Designing an antibody Fv against the prophage CP4-57 regulatory protein

Our starting design was an antibody Fv that sat across two helices and several loops of a bacterial target, the prophage CP4-57 regulatory protein. All structures and binding effects described here were predicted by computation, not measured.

Target: MHAPSALPETGFLRLKQIIGDPDANPPVPPLVPVKKSTWWKGCANGTYPEPVKIGPRATAWRVEDIRAFIEKCGRAAA

Starting design: VH: QVQLVQSGAEVRKPGASVKVSCKASGDISGFDYISWVRQAPGQGLEWMGGIIPIMDLTNYAQAFQGRVTITANESTSTAYMELSSLRSEDTAIYYCARETDYGDGFDYWGAGTLVTVSS VL: DIQMTQSPSTLSASIGDRVTITCRASEGIENDLAWYQQKPGKAPKLLIYKASKLESGAPSRFSGSGSGTDFTLTISSLQPDDFATYYCQQDYDEPKTFGGGTKLEIK

The two are predicted to dock like this:
């Protein structure tokens, strides 16, 4: 069974698209399965990609940055 | 157990500014996501904006854009809300509140700070 | 901005009654809805999140239902501690708007 649609080559992801949202309908599986507080601490200390503001009230991450991080984690785990 | 302790009541004249503080104590894990909500006398709740202190990332409701500034000092676990160009309709109780770990509501609230704007 | 309309604005009821309070969003908010209880002179207290999930420590007589635009808070058997004002709030989009409140009074 394939995961939901593959990430586009470019674009933006919101927080719940990254860490998941099991209470959503339909549920959003995580790309990076950590708590919200862990994610923000990692952004602050450089473990996770830096966010960008895509509007006055909207914070997001570039898909390219999230993909690179996931690929890096896959190589390190090997 | 998070506790959010707010500064005391303030009285201001129209046109002035006010700055309210919110200090997190106890289990500090809840200081990651702080919002400000106000309630005018006999009225409902109004979300003003919020901050993610560790990232210094702010978001403001459009109604307050340009008049509100939300800041935080991570080392003291304290968030601040400053409202400028005060009007009589800004008389309200100002609450700080923490979002849940799921981001689906506010599970901890300060006791509120009464700000009275009168000539 | 997403408007949240609560009804009724005031509700009189007796201890033991089953009480329902409704909240309607001006546009679809999926299940991103919270319910709060507020007593005079006190900060609001979270009761329900994600439309139907009971907050830890909230009494089991409280339940929430709905999705999309129409939501309901139910108290299955009213207790003396439940006389308060109740607010819904959408967390789908910013600003995270609240309903106008429902004051629940003793009959």
């Amino acid at each position: 069974m394939h995961a939901p649609s593959a990430l586009p080559e470019t674009g933006f992801l919101r927080l719940k698209q990254i860490i998941g949202d099991p209470d959503a309908n339909p549920p959003v599986p995580p790309l990076v399965p950590v708590k919200k507080s862990t994610w923000w601490k990692g952004c602050a200390n450089g473990t996770y990609p830096e966010p960008v503001k895509i509007g006055p009230r909207a914070t997001a991450w570039r898909v390219e940055d999230i993909r690179a991080f996931i690929e890096k984690c896959g190589r390190a785990a090997a | 157990q998070v506790q959010l302790v707010q500064s005391g009541a303030e009285v201001r004249k129209p046109g002035a500014s006010v700055k309210v503080s919110c200090k997190a104590s106890g289990d500090i894990s809840g200081f990651d996501y702080i919002s400000w909500v106000r309630q005018a006398p006999g009225q409902g709740l109004e979300w003003m904006g919020g901050i993610i202190p560790i990232m210094d990332l702010t978001n403001y409701a459009q109604a307050f854009q340009g008049r509100v500034t939300i800041t935080a000092n991570e080392s003291t676990s304290t968030a601040y809300m400053e409202l400028s160009s005060l009007r009589s309709e800004d008389t309200a109780i100002y609450y700080c509140a923490r979002e849940t770990d799921y981001g689906d509501g506010f599970d901890y609230w300060g006791a509120g700070t009464l700000v009275t704007v009168s000539s | 901005d997403i408007q949240m309309t609560q009804s009724p604005s005031t509700l009189s009821a007796s201890i033991g009654d089953r009480v329902t309070i409704t909240c309607r969003a001006s546009e679809g908010i999926e299940n991103d809805l919270a319910w709060y209880q507020q007593k005079p002179g006190k900060a609001p207290k979270l009761l329900i999140y994600k439309a139907s999930k009971l907050e830890s420590g909230a009494p089991s007589r409280f339940s929430g239902s709905g999705s999309g635009t129409d939501f309901t808070l139910t108290i299955s058997s009213l207790q003396p501690d439940d006389f308060a004002t109740y607010y819904c709030q959408q967390d789908y989009d910013e600003p995270k708007t609240f309903g106008g409140g429902t004051k629940l009074e003793i009959k």

HC and LC mark the binder's heavy and light chains, each numbered sequentially; residues without a prefix belong to the target.

In CDR-H2, HC I52, HC I54, HC M55 and HC L57 gathered around the helical W40, with HC M55 also reaching C43, A44 and P51. In CDR-H3, HC E99 and HC D104 formed salt bridges with K36 and K16, respectively. LC K50 and LC K53 paired with the acidic loop residues D21 and D23, while HC N59 and LC E94 lay against R57.

1. Due to HC N59D + HC G103S, the predicted interaction was reinforced. HC D59 rested on R57 as the asparagine had, now bringing a negative charge to a basic loop. In CDR-H3, HC S103 lost the glycine's faint contact with K36, but neighbouring HC D104 gained a salt bridge to that lysine. Better charge pairing may explain the gain, and both substitutions were kept.

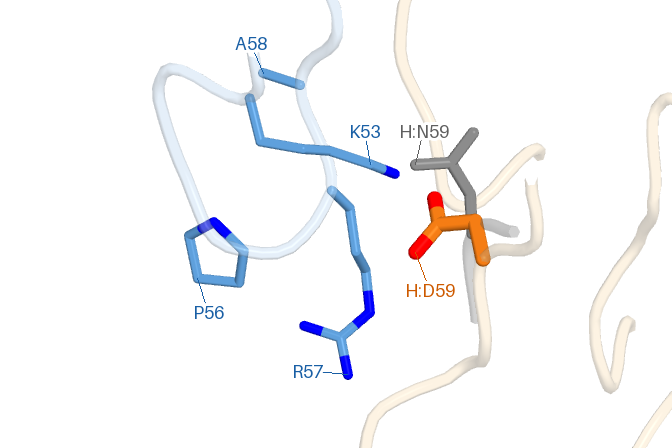
HC N59D is shown near target K53, P56, R57 and A58, with the old side chain gray, the new one orange and target residues blue. Dashes in these pictures mark polar contacts in a single prediction; only those that persist from model to model count as bonds in the text.

2. HC M55W + LC P95E seemed, in the prediction, to hurt binding badly. HC M55 had fitted among W40, C43, A44 and P51, and LC P95 in CDR-L3 had leaned on R57. The variant found no reliable pose. A rigid tryptophan may have been too large for the methionine's space, or the light-chain loop may have missed its proline.

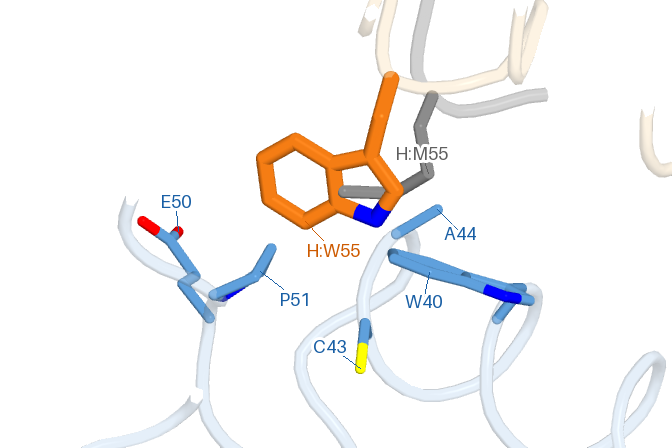
HC M55W is shown with target W40, C43, A44, E50 and P51.

3. Under HC I52V + LC E94K, the computed affinity moved upward. The smaller valine still touched W40, and the lysine lay against R57 as the glutamate had, despite the reversed charge. New contacts arose elsewhere: HC D32 met K36, HC D59 formed a salt bridge with K53, and HC D101 hydrogen-bonded to the K36 backbone. Perhaps the Fv had settled a little differently. We carried both substitutions forward.

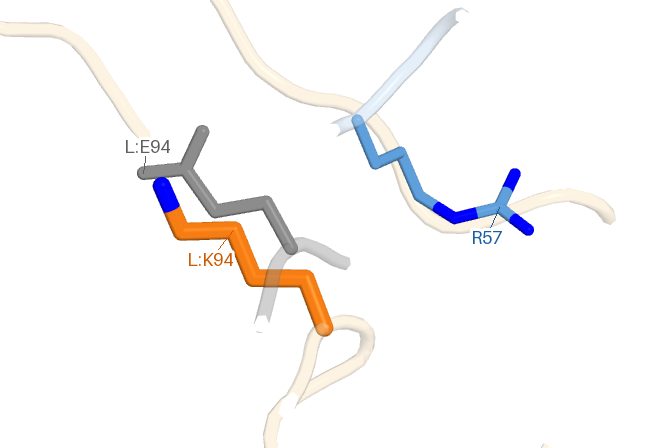
LC E94K is shown beside target R57.

4. The HC F31Y + HC V52I variant was predicted to bind far less strongly than the running best. HC F31 in CDR-H1 had only grazed S37, HC V52 had rested on W40, and now no dependable pose emerged. Since isoleucine had been accommodated in the starting design, suspicion fell on the tyrosine's added hydroxyl, though it was never tried alone.

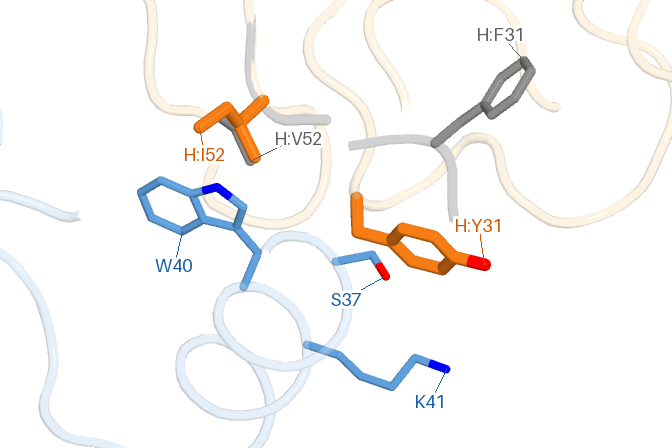
HC F31Y + HC V52I is shown near target S37, W40 and K41, with the variant laid onto the earlier design's pose.

5. HC V52L + HC L57D left the binder, by prediction, holding the target much less tightly. Both original side chains had touched W40, and the variant could not be placed with confidence. Aspartate would put a charge against that nonpolar ring, while leucine branches differently from valine. Either could have disrupted the packing.

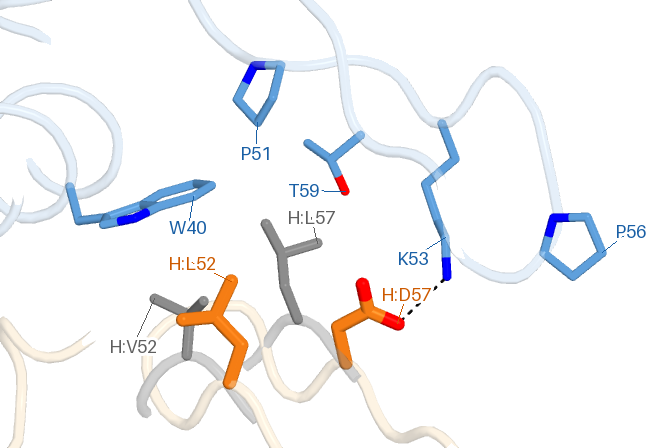
HC L57D + HC V52L is shown with target W40, P51, K53, P56 and T59.

6. The binder was altered by HC D32L + HC Y33P + LC K96F, and its modelled grip tightened greatly. In CDR-H1, HC L32 kept the aspartate's contacts with K36 and S37 but left W40. The other two positions had no lasting target contact before or after. Nearby, HC F31 settled onto S37 and K41 and HC L57 reached K53, while HC I54 let go of W40 and K41 and HC Y102 lost a hydrogen bond to K35.

Leucine may suit the hydrocarbon stem of K36, and proline may have shaped the loop, but their contributions could not be separated. All three substitutions entered the running best.

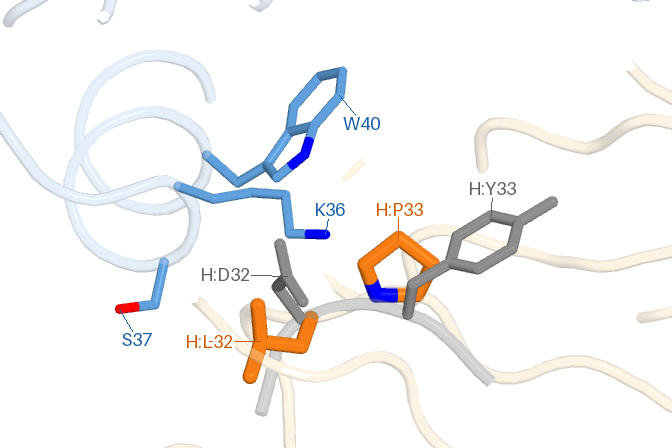
HC D32L + HC Y33P is shown with target K36, S37 and W40.

7. Due to HC M55I + LC K94D, the computed interaction was severely undermined. The methionine had spanned W40, C43, A44 and P51, and the lysine had touched R57; the variant had no credible pose. An acid at LC position 94 had been tolerated at the start, so the shorter, branched isoleucine was the likelier cause. As with tryptophan, the site may have missed methionine's slim, flexible chain.

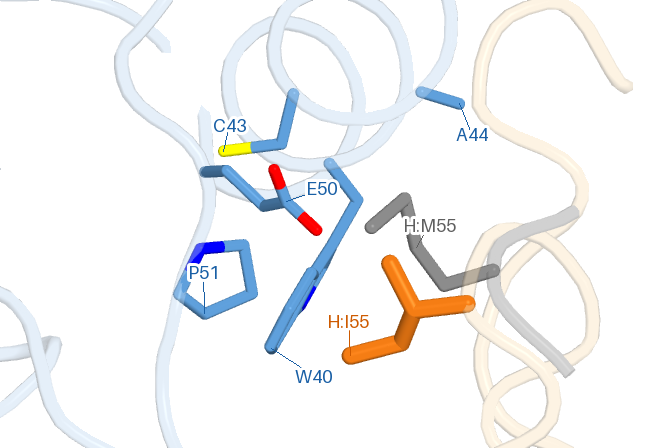
HC M55I is shown with target W40, C43, A44, E50 and P51.

8. HC I54V + LC Y49T seemed not to matter for predicted binding. Valine covered A44 as isoleucine had, suggesting that the extra carbon was dispensable. In the framework, threonine lost the tyrosine's slight touch on D23, while LC N31 picked up A24. The running best stayed unchanged.

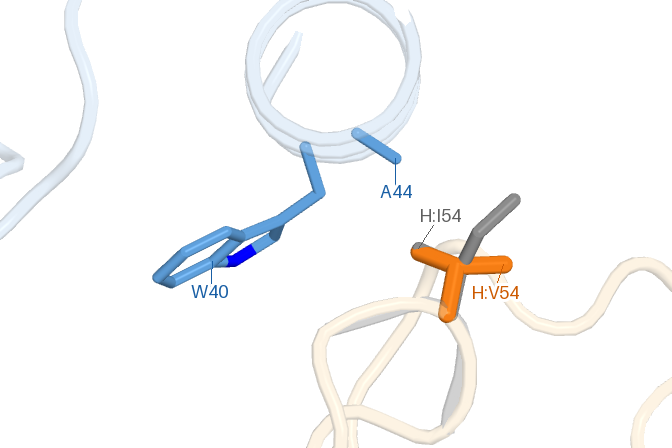
HC I54V is shown near target W40 and A44.

9. Under HC L57F + HC T58D, the predicted affinity moved sharply downward. Phenylalanine retained the leucine's contacts with K53 and T59 but traded W40 for P51. HC D58 kept the backbone hydrogen bond to K53 and added a salt bridge, while HC D59 lost its own bridge to that lysine. At R57, LC D1 and LC P95 gained contacts as HC Y60 and LC K94 lost theirs. The new charge pairs apparently could not make up for the disturbed fit.

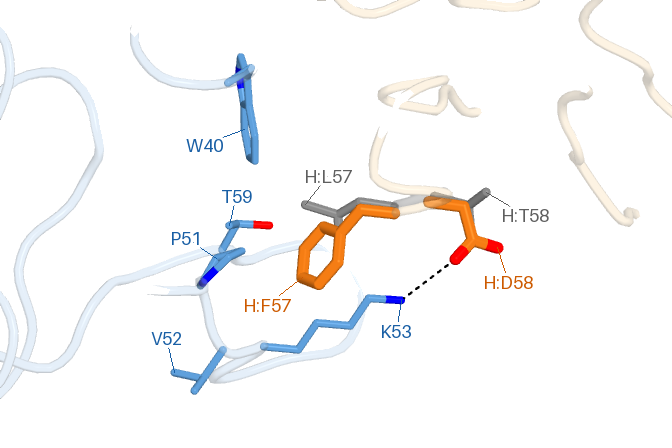
HC L57F + HC T58D is shown with target W40, P51, V52, K53 and T59.

10. The HC S103R + LC P95S variant was expected to bind far more weakly than the running best. HC S103 had by now acquired a backbone hydrogen bond to K36, and LC P95 only brushed R57. No trustworthy pose remained. Arginine may have been repelled by the target's nearby lysines, although this variant, like that of trial 2, also removed the CDR-L3 proline.

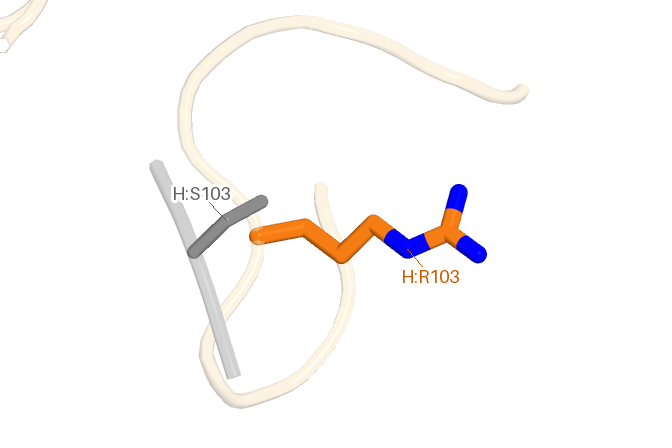
The HC S103R substitution is shown, with no target residue close enough to be drawn.

11. With HC F31E + HC L57Y, the modelled binder held the target much less tightly. Glutamate still touched S37 and K41 but formed no salt bridge. Tyrosine hydrogen-bonded to T59 yet, like phenylalanine, abandoned W40 for P51, suggesting that a ring fits poorly here. HC D59 and HC Y60 lost R57, and HC S103 lost K36. Although LC D93 gained a salt bridge with R14, HC D104 came close to the like charges of D21 and D23.

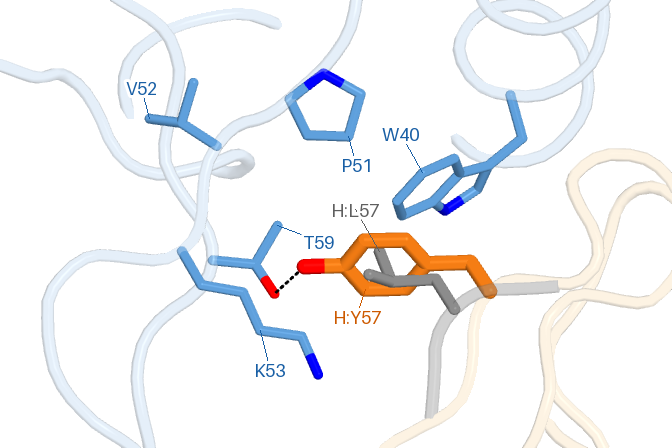
HC L57Y is shown with target W40, P51, V52, K53 and T59.

12. The binder was altered by HC G30N + HC I54V, and its predicted grip tightened. HC position 30 made no stable target contact with either residue, and valine again simply covered A44, so the contacts did not explain the gain. Given trial 8, an effect of asparagine on the shape of CDR-H1 was plausible but unproven. We kept both.

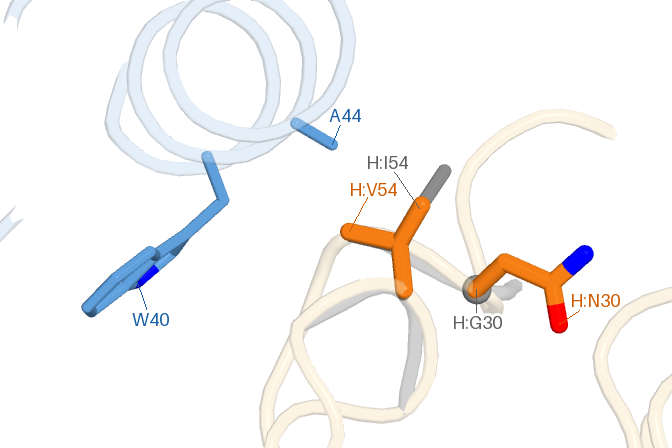
HC I54V + HC G30N is shown with target W40 and A44.

13. Due to HC D59Y + HC D101N, the modelled interaction was greatly undermined. HC D59 had paired with K53 and touched R57. HC D101 had lain against K35 and hydrogen-bonded to S37 and to the backbone of K36 and S37. The variant gave no convincing pose, perhaps because it removed two negative charges from a strongly basic surroundings.

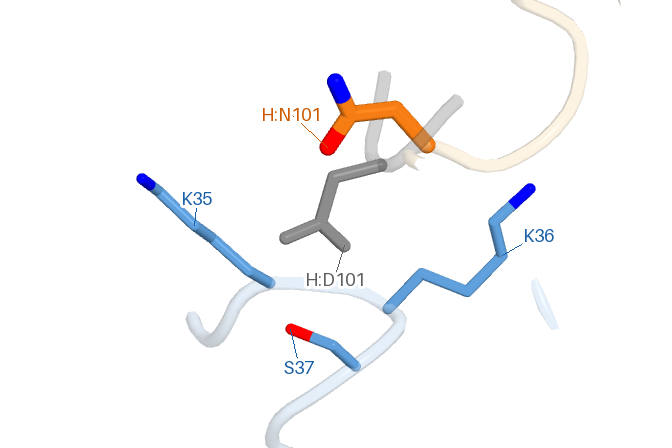
HC D101N is shown near target K35, K36 and S37, with the variant laid onto the earlier design's pose.

14. HC D59E + LC K94R seemed to hurt predicted binding, although both charges were preserved. Glutamate stayed on R57 but exchanged the K53 salt bridge for a hydrogen bond to T59. Arginine touched R57 as lysine had. The acid's length, as well as its charge, may therefore have mattered.

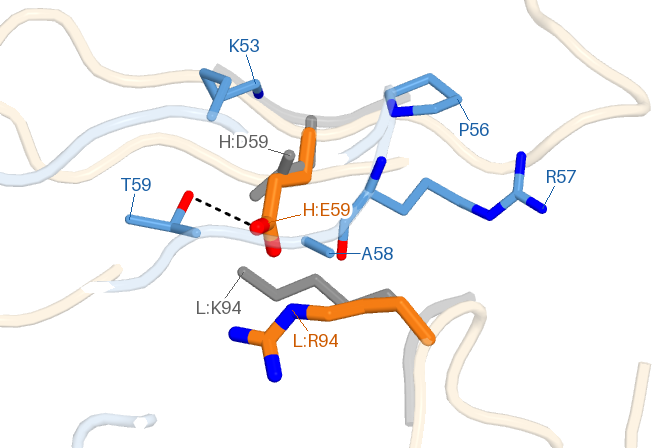
HC D59E + LC K94R is shown with target K53, P56, R57, A58 and T59.

15. Under HC L57M + HC S103E, the computed affinity moved downward. Methionine kept W40 and T59 but swapped K53 for P51. Glutamate preserved the backbone hydrogen bond to K36 and added a salt bridge to K16. That bridge may have been outweighed by the altered packing, or by crowding another acid into CDR-H3.

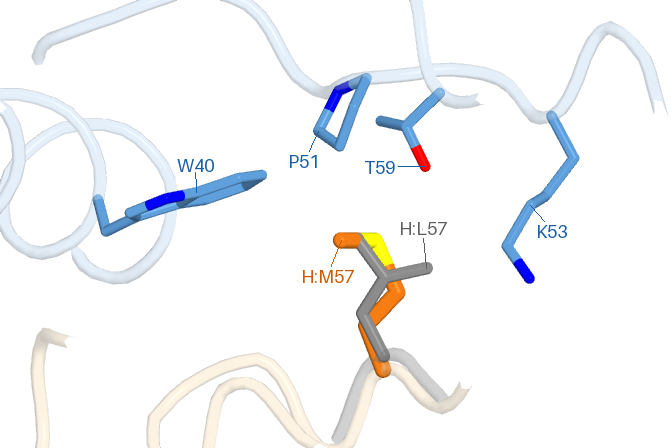
HC L57M is shown with target W40, P51, K53 and T59.

The best design overall came from trial 12 and combined the substitutions of trials 1, 3, 6 and 12. It had a confidently modelled interface and was predicted to bind far better than the start.

Final design: VH: QVQLVQSGAEVRKPGASVKVSCKASGDISNFLPISWVRQAPGQGLEWMGGIVPVMDLTDYAQAFQGRVTITANESTSTAYMELSSLRSEDTAIYYCARETDYSDGFDYWGAGTLVTVSS VL: DIQMTQSPSTLSASIGDRVTITCRASEGIENDLAWYQQKPGKAPKLLIYKASKLESGAPSRFSGSGSGTDFTLTISSLQPDDFATYYCQQDYDKPFTFGGGTKLEIK

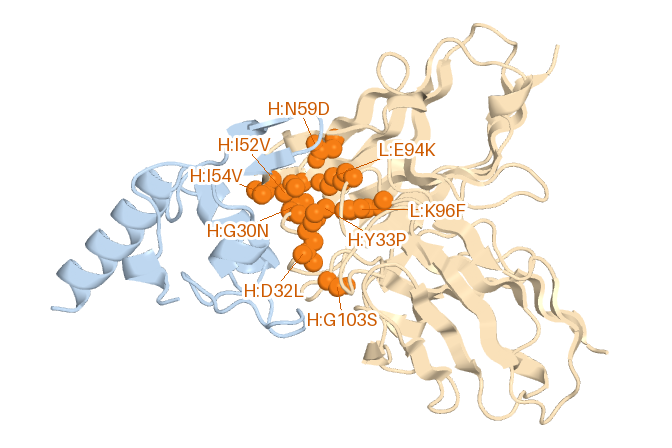
The whole final complex is shown with the target pale blue, the binder pale orange and side chains that differ from the start as orange spheres.

So what does this target want? Substitutions always came in groups, so these preferences are inferences. Around W40 and A44, the predictions favor modest nonpolar side chains: HC V52, HC V54, the flexible HC M55, and HC L57, which reached both W40 and K53. Along S37, they favor the hydrophobic HC F31 and HC L32.

The basic patches appear to want well-placed acids: the short HC D59 at K53, and HC E99, HC D101 and HC D104 around K36. LC K50 and LC K53 supplied the opposite charge for D21 and D23 throughout the move from start to final design.

The predictions argue against aromatic rings at HC positions 55 and 57, a charge beside W40, large charged residues at HC position 103, and loss of the key aspartates or LC P95. Above all, they favor preserving the fit, since an extra salt bridge did not rescue variants whose packing had shifted.